The target was a bacterial antibiotic biosynthesis monooxygenase.

Target sequence: MADEIAYAPGQVVTVFRSRVRPEAEAEFRALAVEMRAAAEAMPGFVDYKVYVAEDGERVSVIVFATAEHQRAWRDDPRHQEAQKAGRDRFYSAYSMQISTCTDAWSFGPR

Starting binder: SSEEEERIIRAIRILLALVKSGEIRDSPLIASIYATFVRLYALSPSDNVAETAFEAAFELYKRMTPEERAEARRIVKRLLQ

Predicted complex (target, then binder):
Amino acid sequence: MADEIAYAPGQVVTVFRSRVRPEAEAEFRALAVEMRAAAEAMPGFVDYKVYVAEDGERVSVIVFATAEHQRAWRDDPRHQEAQKAGRDRFYSAYSMQISTCTDAWSFGPR
Amino acid sequence: SSEEEERIIRAIRILLALVKSGEIRDSPLIASIYATFVRLYALSPSDNVAETAFEAAFELYKRMTPEERAEARRIVKRLLQ
């Protein structure tokens, strides 16, 4: 059964776009399993989804209930270690947008 | 090939089910199964195999003990050298 995700105004949405170096793909993917589990365990976790575009760009979207929750994830030592690994070894390009949701509505399961 | 892909996906699903059902309880074996799923996710040229392996690895990781996770990390590091 698909989970019901309730998106709402006030949630903090982080959009992270990246391109992973081919030689780092295996290490990146192994770490990604661990990071999805760590994020899901954080207080205020709402949703985490990854998309890969046809041209290979990865886009992750992570949602936390409040800015305080998102800052806790930002400051989590495991997450900081993974981000450093990405900057140092994994990514040839990346960008990040952190936004507060102003409006939300949806239809159907995710 | 499509047939090889289907065999691998079926094997992943069976192993995951055996761990979830409690039929596989041996911690070193569980860590090895997880590490194999991560290797398939990391190295498979098939998107279908990789996606199946990722979801299975994630499901195992959530139910593994800290000790199993530590052992699994060591195995993964070795497998991806």

All structures and outcomes described here were computed, and none was measured.

The first trial combined F58->M + L80->Q, and the predicted effect on binding was detrimental. In the binder's third helix, M58 touched the target's R36, A37 and E40, just as F58 had. In the fourth helix, L80 had rested against the target's A26, whereas Q80 lay against E27 instead. Giving up a nonpolar contact with alanine may have been costly, but so may the more flexible side chain at 58, and the trial could not separate them. The starting binder remained the template, the best design so far and the basis for the next replacement.

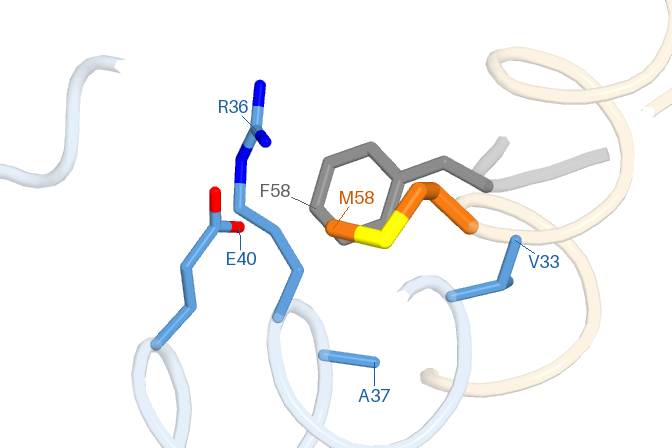
F58->M beside the target's V33, R36, A37 and E40, with the old side chain in gray, the new one in orange and target residues in blue. Throughout, dashed lines are the polar contacts of just the one model drawn; a bond that most other predictions lack is treated as absent in the text.

The second trial introduced F37->A, and as long as it was included, the binder was expected to outbind the template. This position, in the binder's second helix, had no consistent contact with the target as either phenylalanine or alanine, so the contacts did not explain the gain. Removing a bulky ring might have let the binder's helices settle differently. The replacement was carried forward.

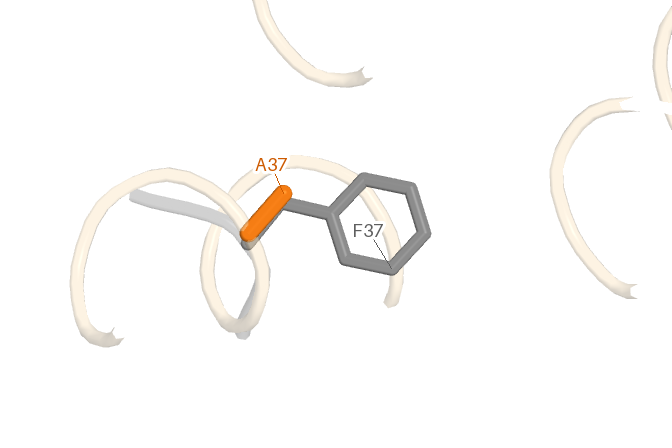
F37->A in the binder, with no target residue close enough to be drawn.

With V38->Y, the third trial gave reason to expect much weaker binding. V38, also in the second helix, had sat against the target's A30, and the tyrosine variant could not be placed reliably on the target. An alanine on a helix surface allows the opposing helix to come close, and a large ring probably did not fit in the space that valine had filled. The template kept V38.

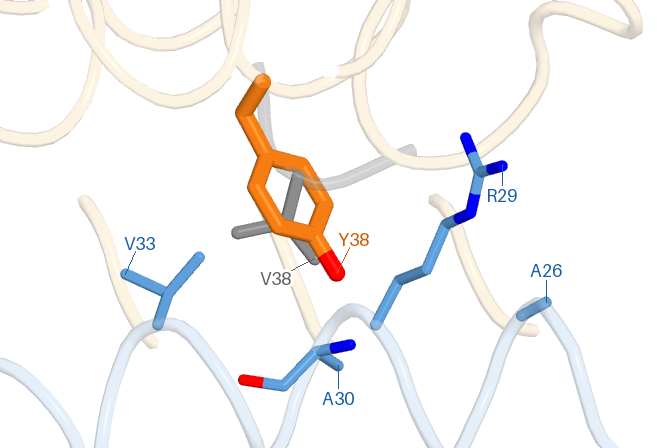
V38->Y near the target's A26, R29, A30 and V33.

The fourth trial, A42->N + Y61->N, amounted to a large downgrade in predicted binding. The binder's A42, in the second helix, had met the target's A26, while Y61, in the third, had covered E34 and A37. No dependable bound arrangement emerged for the variant. Asparagine put a polar amide where a methyl group had been at 42 and removed a broad aromatic surface at 61. Either change could have undermined the fit, and neither was kept.

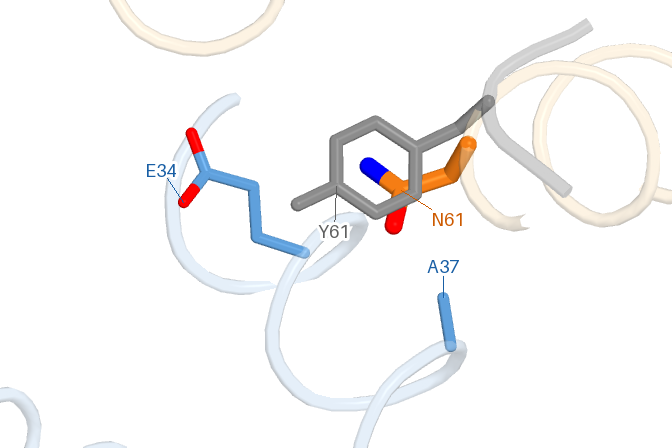
Y61->N near the target's E34 and A37.

In the fifth trial, the computed effect of Y41->F + A42->M was strongly detrimental. The binder's Y41 had lain against the target's R29 and V33 and made a backbone hydrogen bond to R29, with its neighbor A42 against A26. The variant's position on the target was uncertain, so there were no new contacts to compare. Loss of the tyrosine hydroxyl, crowding by methionine, or both could have been responsible. The template was unchanged.

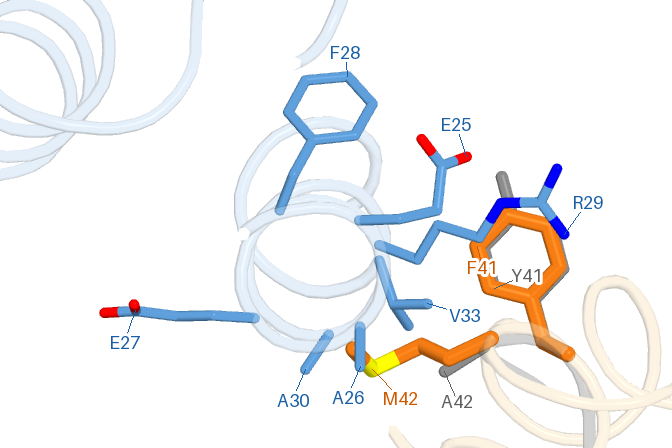
Y41->F + A42->M, with the variant laid onto the earlier design's pose, near the target's E25, A26, E27, F28, R29, A30 and V33.

The sixth trial made L80->M, and a binder carrying it was predicted to underperform the template. Methionine reached the target's A26 just as leucine had, so no lost contact accounted for the decline. Both side chains are nonpolar, but branched, less flexible leucine may have fitted this spot more snugly. L80 stayed.

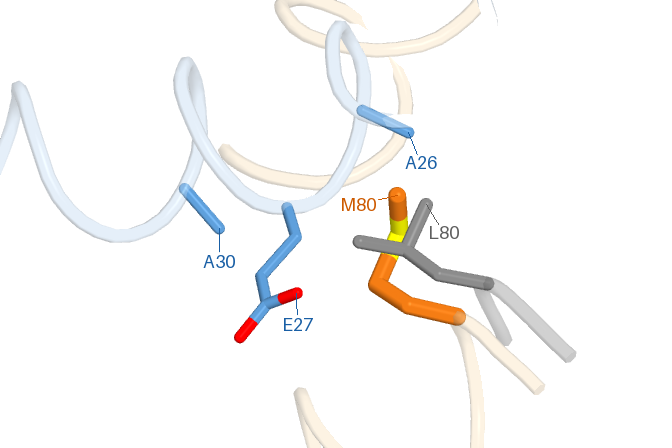
L80->M near the target's A26, E27 and A30.

The seventh trial turned to F58->V, which there was reason to expect would strengthen binding. F58 had extended over the target's R36, A37 and E40. Valine retained R36 and A37 but exchanged E40 for V33, and the binder's K62 gained a contact with the target's A37. The compact side chain thus traded a charged neighbor for a nonpolar one, and plausibly let the third helix sit more closely against the target. V58 became part of the template.

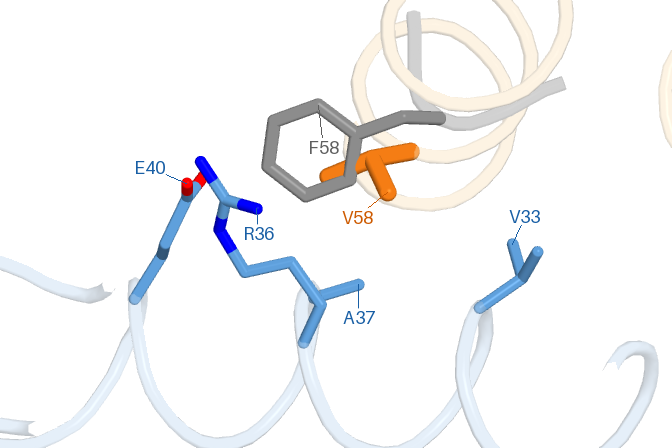
F58->V beside the target's V33, R36, A37 and E40.

The eighth trial paired V58->P + V76->A, best regarded as a downgrade to modelled binding. P58 touched the target's R36, A37 and E40 but no longer V33, and position 76, in the fourth helix, only grazed the target's A30 before and after. Elsewhere, the binder's A57 lost the target's V33 and K62 lost its A37. New contacts formed between the binder's A42 and the target's A30, and between Y61 and the target's A38, with a hydrogen bond from Y61 to the target's R78.

Those additions did not make up the difference. Proline lacks the backbone NH that a helix needs and may have distorted the third helix, although a contribution from A76 could not be excluded. Both replacements were dropped.

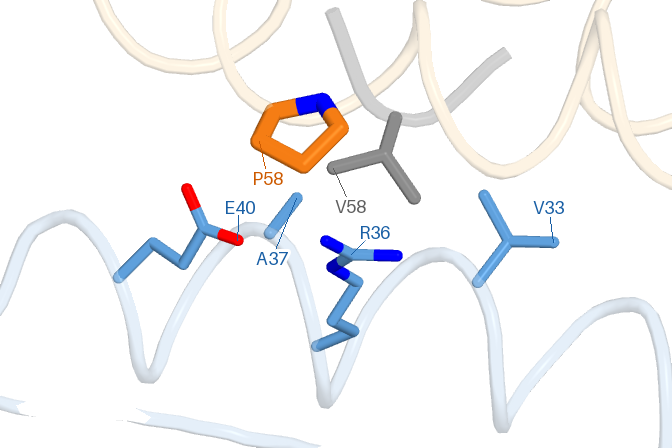
V58->P beside the target's V33, R36, A37 and E40.

In the ninth trial, the effect of F54->E + P66->E on predicted binding was favorable. F54, in the third helix, had leaned on the target's V33 and R36. Glutamate gave up that packing and formed a salt bridge with R36, a natural pairing for a positively charged arginine. The binder's K62 and R73, already in salt bridges with the target's E40 and E34 respectively, now also packed against those partners. Position 66, in the fourth helix, made no regular target contact in either form.

The new charge pair was the most visible explanation, but removing a proline could also have helped the binder's fold, so neither replacement could claim the gain alone. Both entered the template.

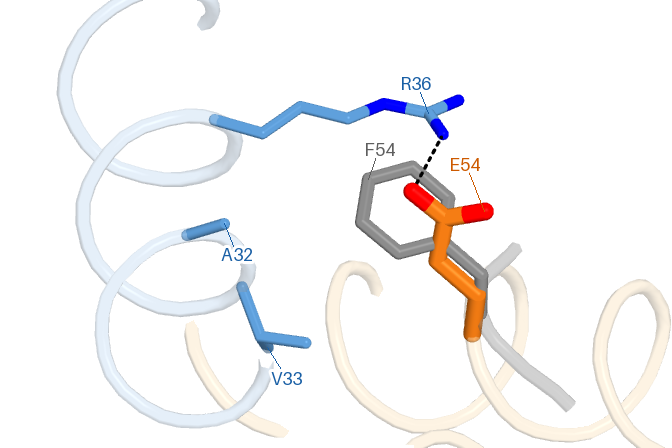
F54->E near the target's A32, V33 and R36.

The tenth trial made Y61->K, and with it the binder was expected to fall far short of the template. Tyrosine had spanned the target's E34 and A37, and the lysine variant had no trustworthy placement on the target. A positive charge near E34 might seem attractive, but a thin, flexible chain probably could not replace a flat ring lying over alanine and the carbon atoms of glutamate. Y61 was retained.

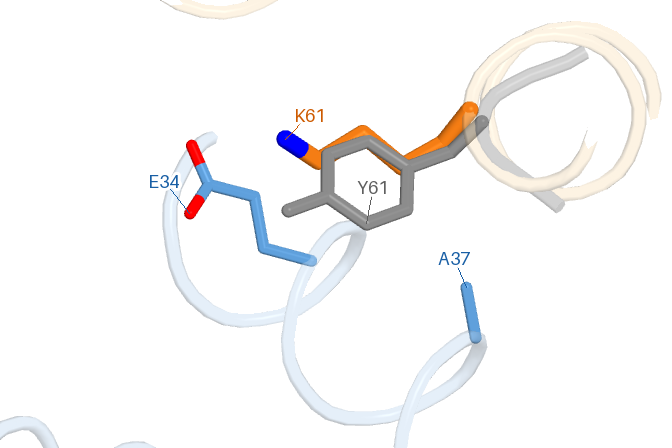
Y61->K near the target's E34 and A37.

For R69->K + K77->D, the eleventh trial gave grounds to expect weaker binding. Neither fourth-helix position touched the target consistently, before or after. The nearby binder residue R73 did stop packing against the target's E34, but that offered little by way of explanation. Reversing the charge at 77 might have been unfavorable in a helix facing the target's acidic E27 and E34, though the two replacements were not separated. Neither was adopted.

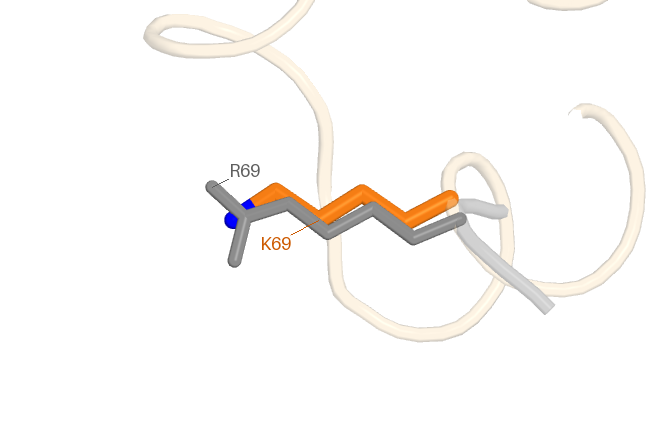
R69->K in the binder, with no target residue close enough to be drawn.

The twelfth trial, E51->D + Y61->F, could be thought of as neutral for predicted binding. Position 51, in the third helix, had no lasting target contact with either acidic side chain. F61 covered the target's E34 and A37 as tyrosine had, suggesting that the ring mattered more than its hydroxyl. With nothing gained, the template stood.

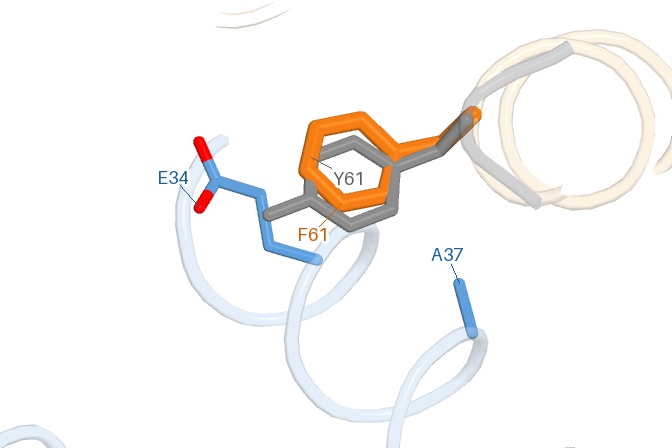
Y61->F beside the target's E34 and A37.

The thirteenth trial took A42->M by itself, and its modelled effect on binding was detrimental. M42 still met the target's A26, but the binder's L80 picked up a contact with the target's E27, and K62 no longer packed against the target's E40. Changes so far apart suggested that the longer side chain had nudged the binder out of position. The setback was smaller than in the fifth trial, although that trial had also used an earlier template. A42 was kept.

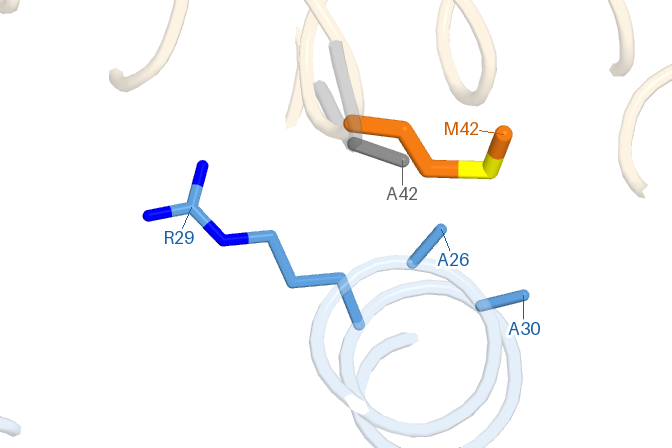
A42->M near the target's A26, R29 and A30.

The fourteenth trial isolated Y61->F, and with this replacement the binder was predicted to track the template closely. The ring again lay over the target's E34 and A37. The binder's R73 lost its packing against E34 at no evident cost, which cast doubt on that contact as the cause of the eleventh trial's decline. The hydroxyl at 61 appeared dispensable, but removing it brought no advantage, and tyrosine stayed.

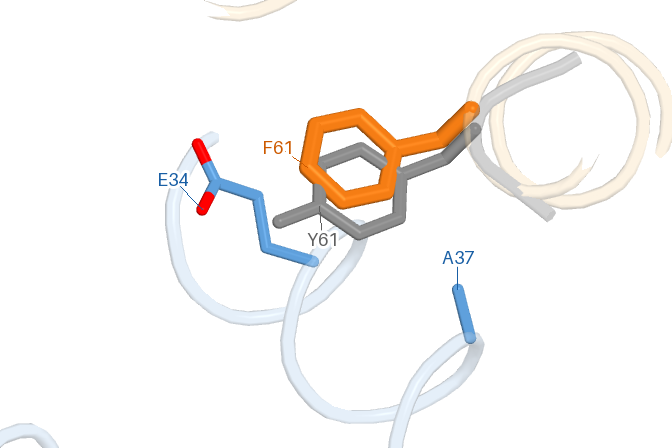
Y61->F on its own, beside the target's E34 and A37.

In the fifteenth trial, Y41->D + V58->T gave reason to expect far weaker binding. The binder's Y41 had engaged the target's R29 and V33, and V58 its V33, R36 and A37. No reliable complex was obtained for the variant. Aspartate removed a large ring and introduced a charge, while threonine kept valine's shape but swapped a methyl for a hydroxyl. Together they probably left V33 in surroundings that were too polar, though their shares were unknown. Both were discarded.

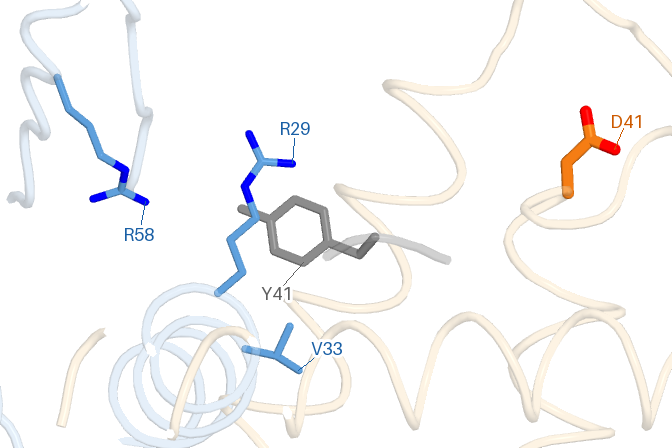
Y41->D, with the variant laid onto the earlier design's pose, near the target's R29, V33 and R58.

The sixteenth trial, E6->R + Y61->F, counted as a neutral change in computed binding. Position 6, in the binder's first helix, made no persistent contact with the target as either residue, and F61 preserved the contacts with the target's E34 and A37. Since Y61->F alone had been neutral, this charge reversal outside the interface appeared to matter little. The template did not change.

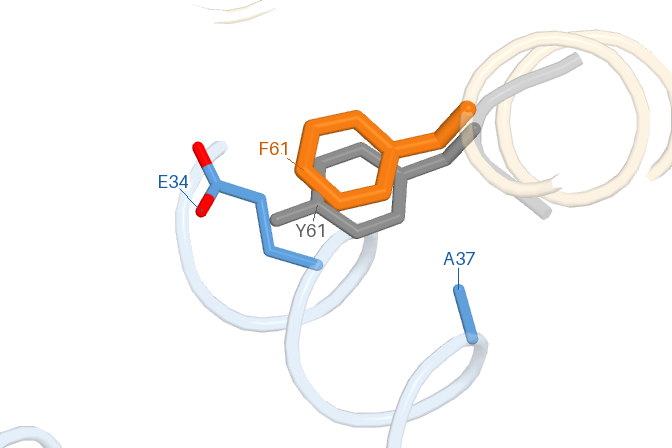
Y61->F next to the target's E34 and A37.

The seventeenth trial made Y41->H, whose predicted effect on binding was severely detrimental. Histidine kept the backbone hydrogen bond to the target's R29 and still touched R29 and V33. Around it, however, the binder's Y34 in the second helix and A57 and V58 in the third all lost contact with V33. The smaller, more polar ring seemed unable to support the nonpolar cluster around that valine, even while holding on to its own partners. Y41 remained.

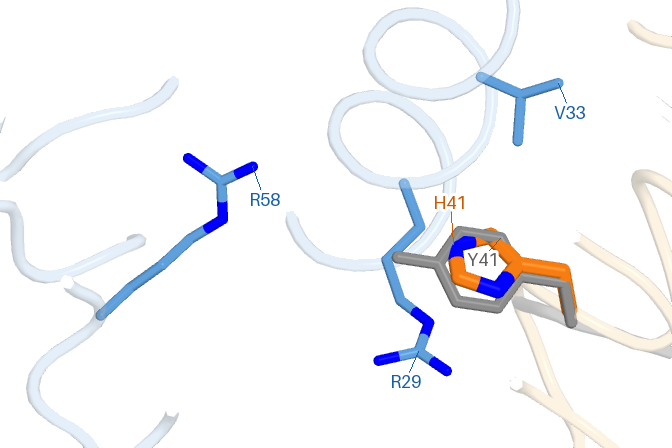
Y41->H near the target's R29, V33 and R58.

The eighteenth trial combined A57->G + Y61->F, and as long as both were present, the binder was expected to perform much like the template. A57 had rested on the target's V33, which glycine only brushed, while F61 maintained the contacts with the target's E34 and A37. Given the neutrality of Y61->F alone, the methyl group at 57 seemed a minor part of the cluster around V33. Neither replacement was carried forward.

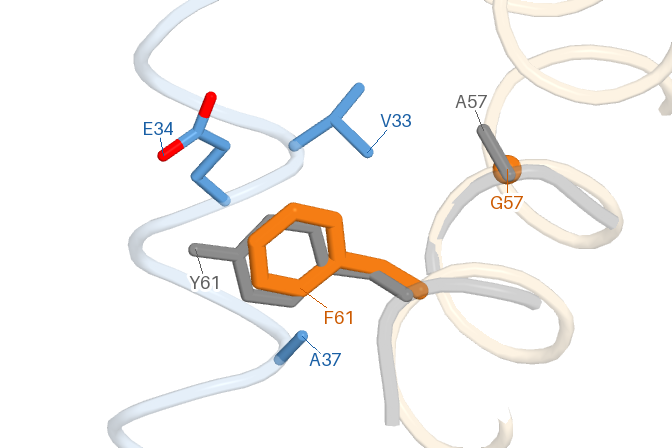
Y61->F and A57->G near the target's V33, E34 and A37.

The nineteenth trial gave reason to predict that Y41->F + V76->A would weaken binding. F41 retained the backbone hydrogen bond to the target's R29 and the contacts with R29 and V33. A76 lost the faint contact that valine had made with the target's A30, and the binder's E55 gained a salt bridge with the target's R36 that did not offset the decline. The missing hydroxyl at 41 or the reduced bulk at 76 could have been responsible, since neither replacement was tested alone. The template was left as it was.

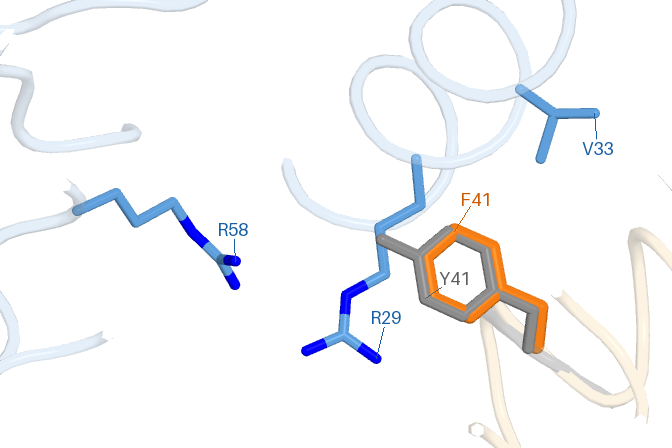
Y41->F near the target's R29, V33 and R58.

The best design overall came from the ninth trial and carried F37->A + F54->E + F58->V + P66->E. It was predicted to bind far better than the starting binder, and its interface was modelled with confidence.

Final binder: SSEEEERIIRAIRILLALVKSGEIRDSPLIASIYATAVRLYALSPSDNVAETAEEAAVELYKRMTEEERAEARRIVKRLLQ

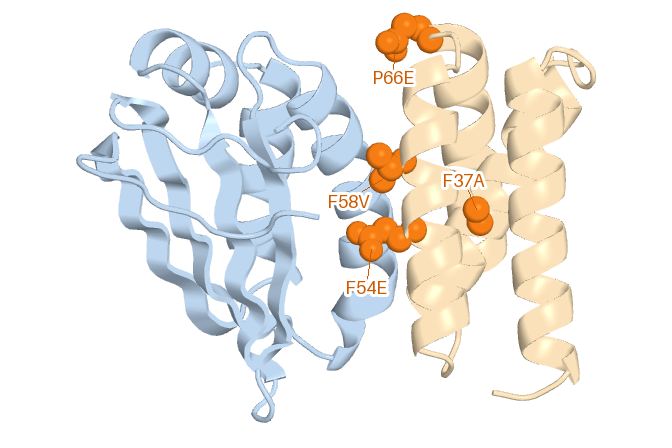
The whole final complex, with the target in pale blue, the binder in pale orange and the side chains that differ from the start as orange spheres.

The predictions favored a close nonpolar fit along the target's helical surface from A26 to E40. At its center, the target's V33 was surrounded by the binder's Y34, Y41, A57 and V58. Tyrosine was the preferred residue at 41, where it also engaged the target's R29, and compact valine did better than phenylalanine at 58. Position 61 called for an aromatic ring over the target's E34 and A37, with tyrosine and phenylalanine serving about equally. The target's A30 was best met by the binder's V38, and its A26 by a small A42 and by leucine at 80.

Around this core, the favored design matched charges, pairing the binder's E54, K62 and R73 with the target's R36, E40 and E34, respectively. It also had alanine at binder position 37 and glutamate at 66, both without steady target contacts, and only the alanine was shown to help on its own. The predictions argued against added bulk at 38 or 42, methionine at 80, histidine at 41 and lysine at 61. Less certainly, because they came in pairs, they also disfavored proline at 58 and small polar side chains at 41, 42, 58 and 61.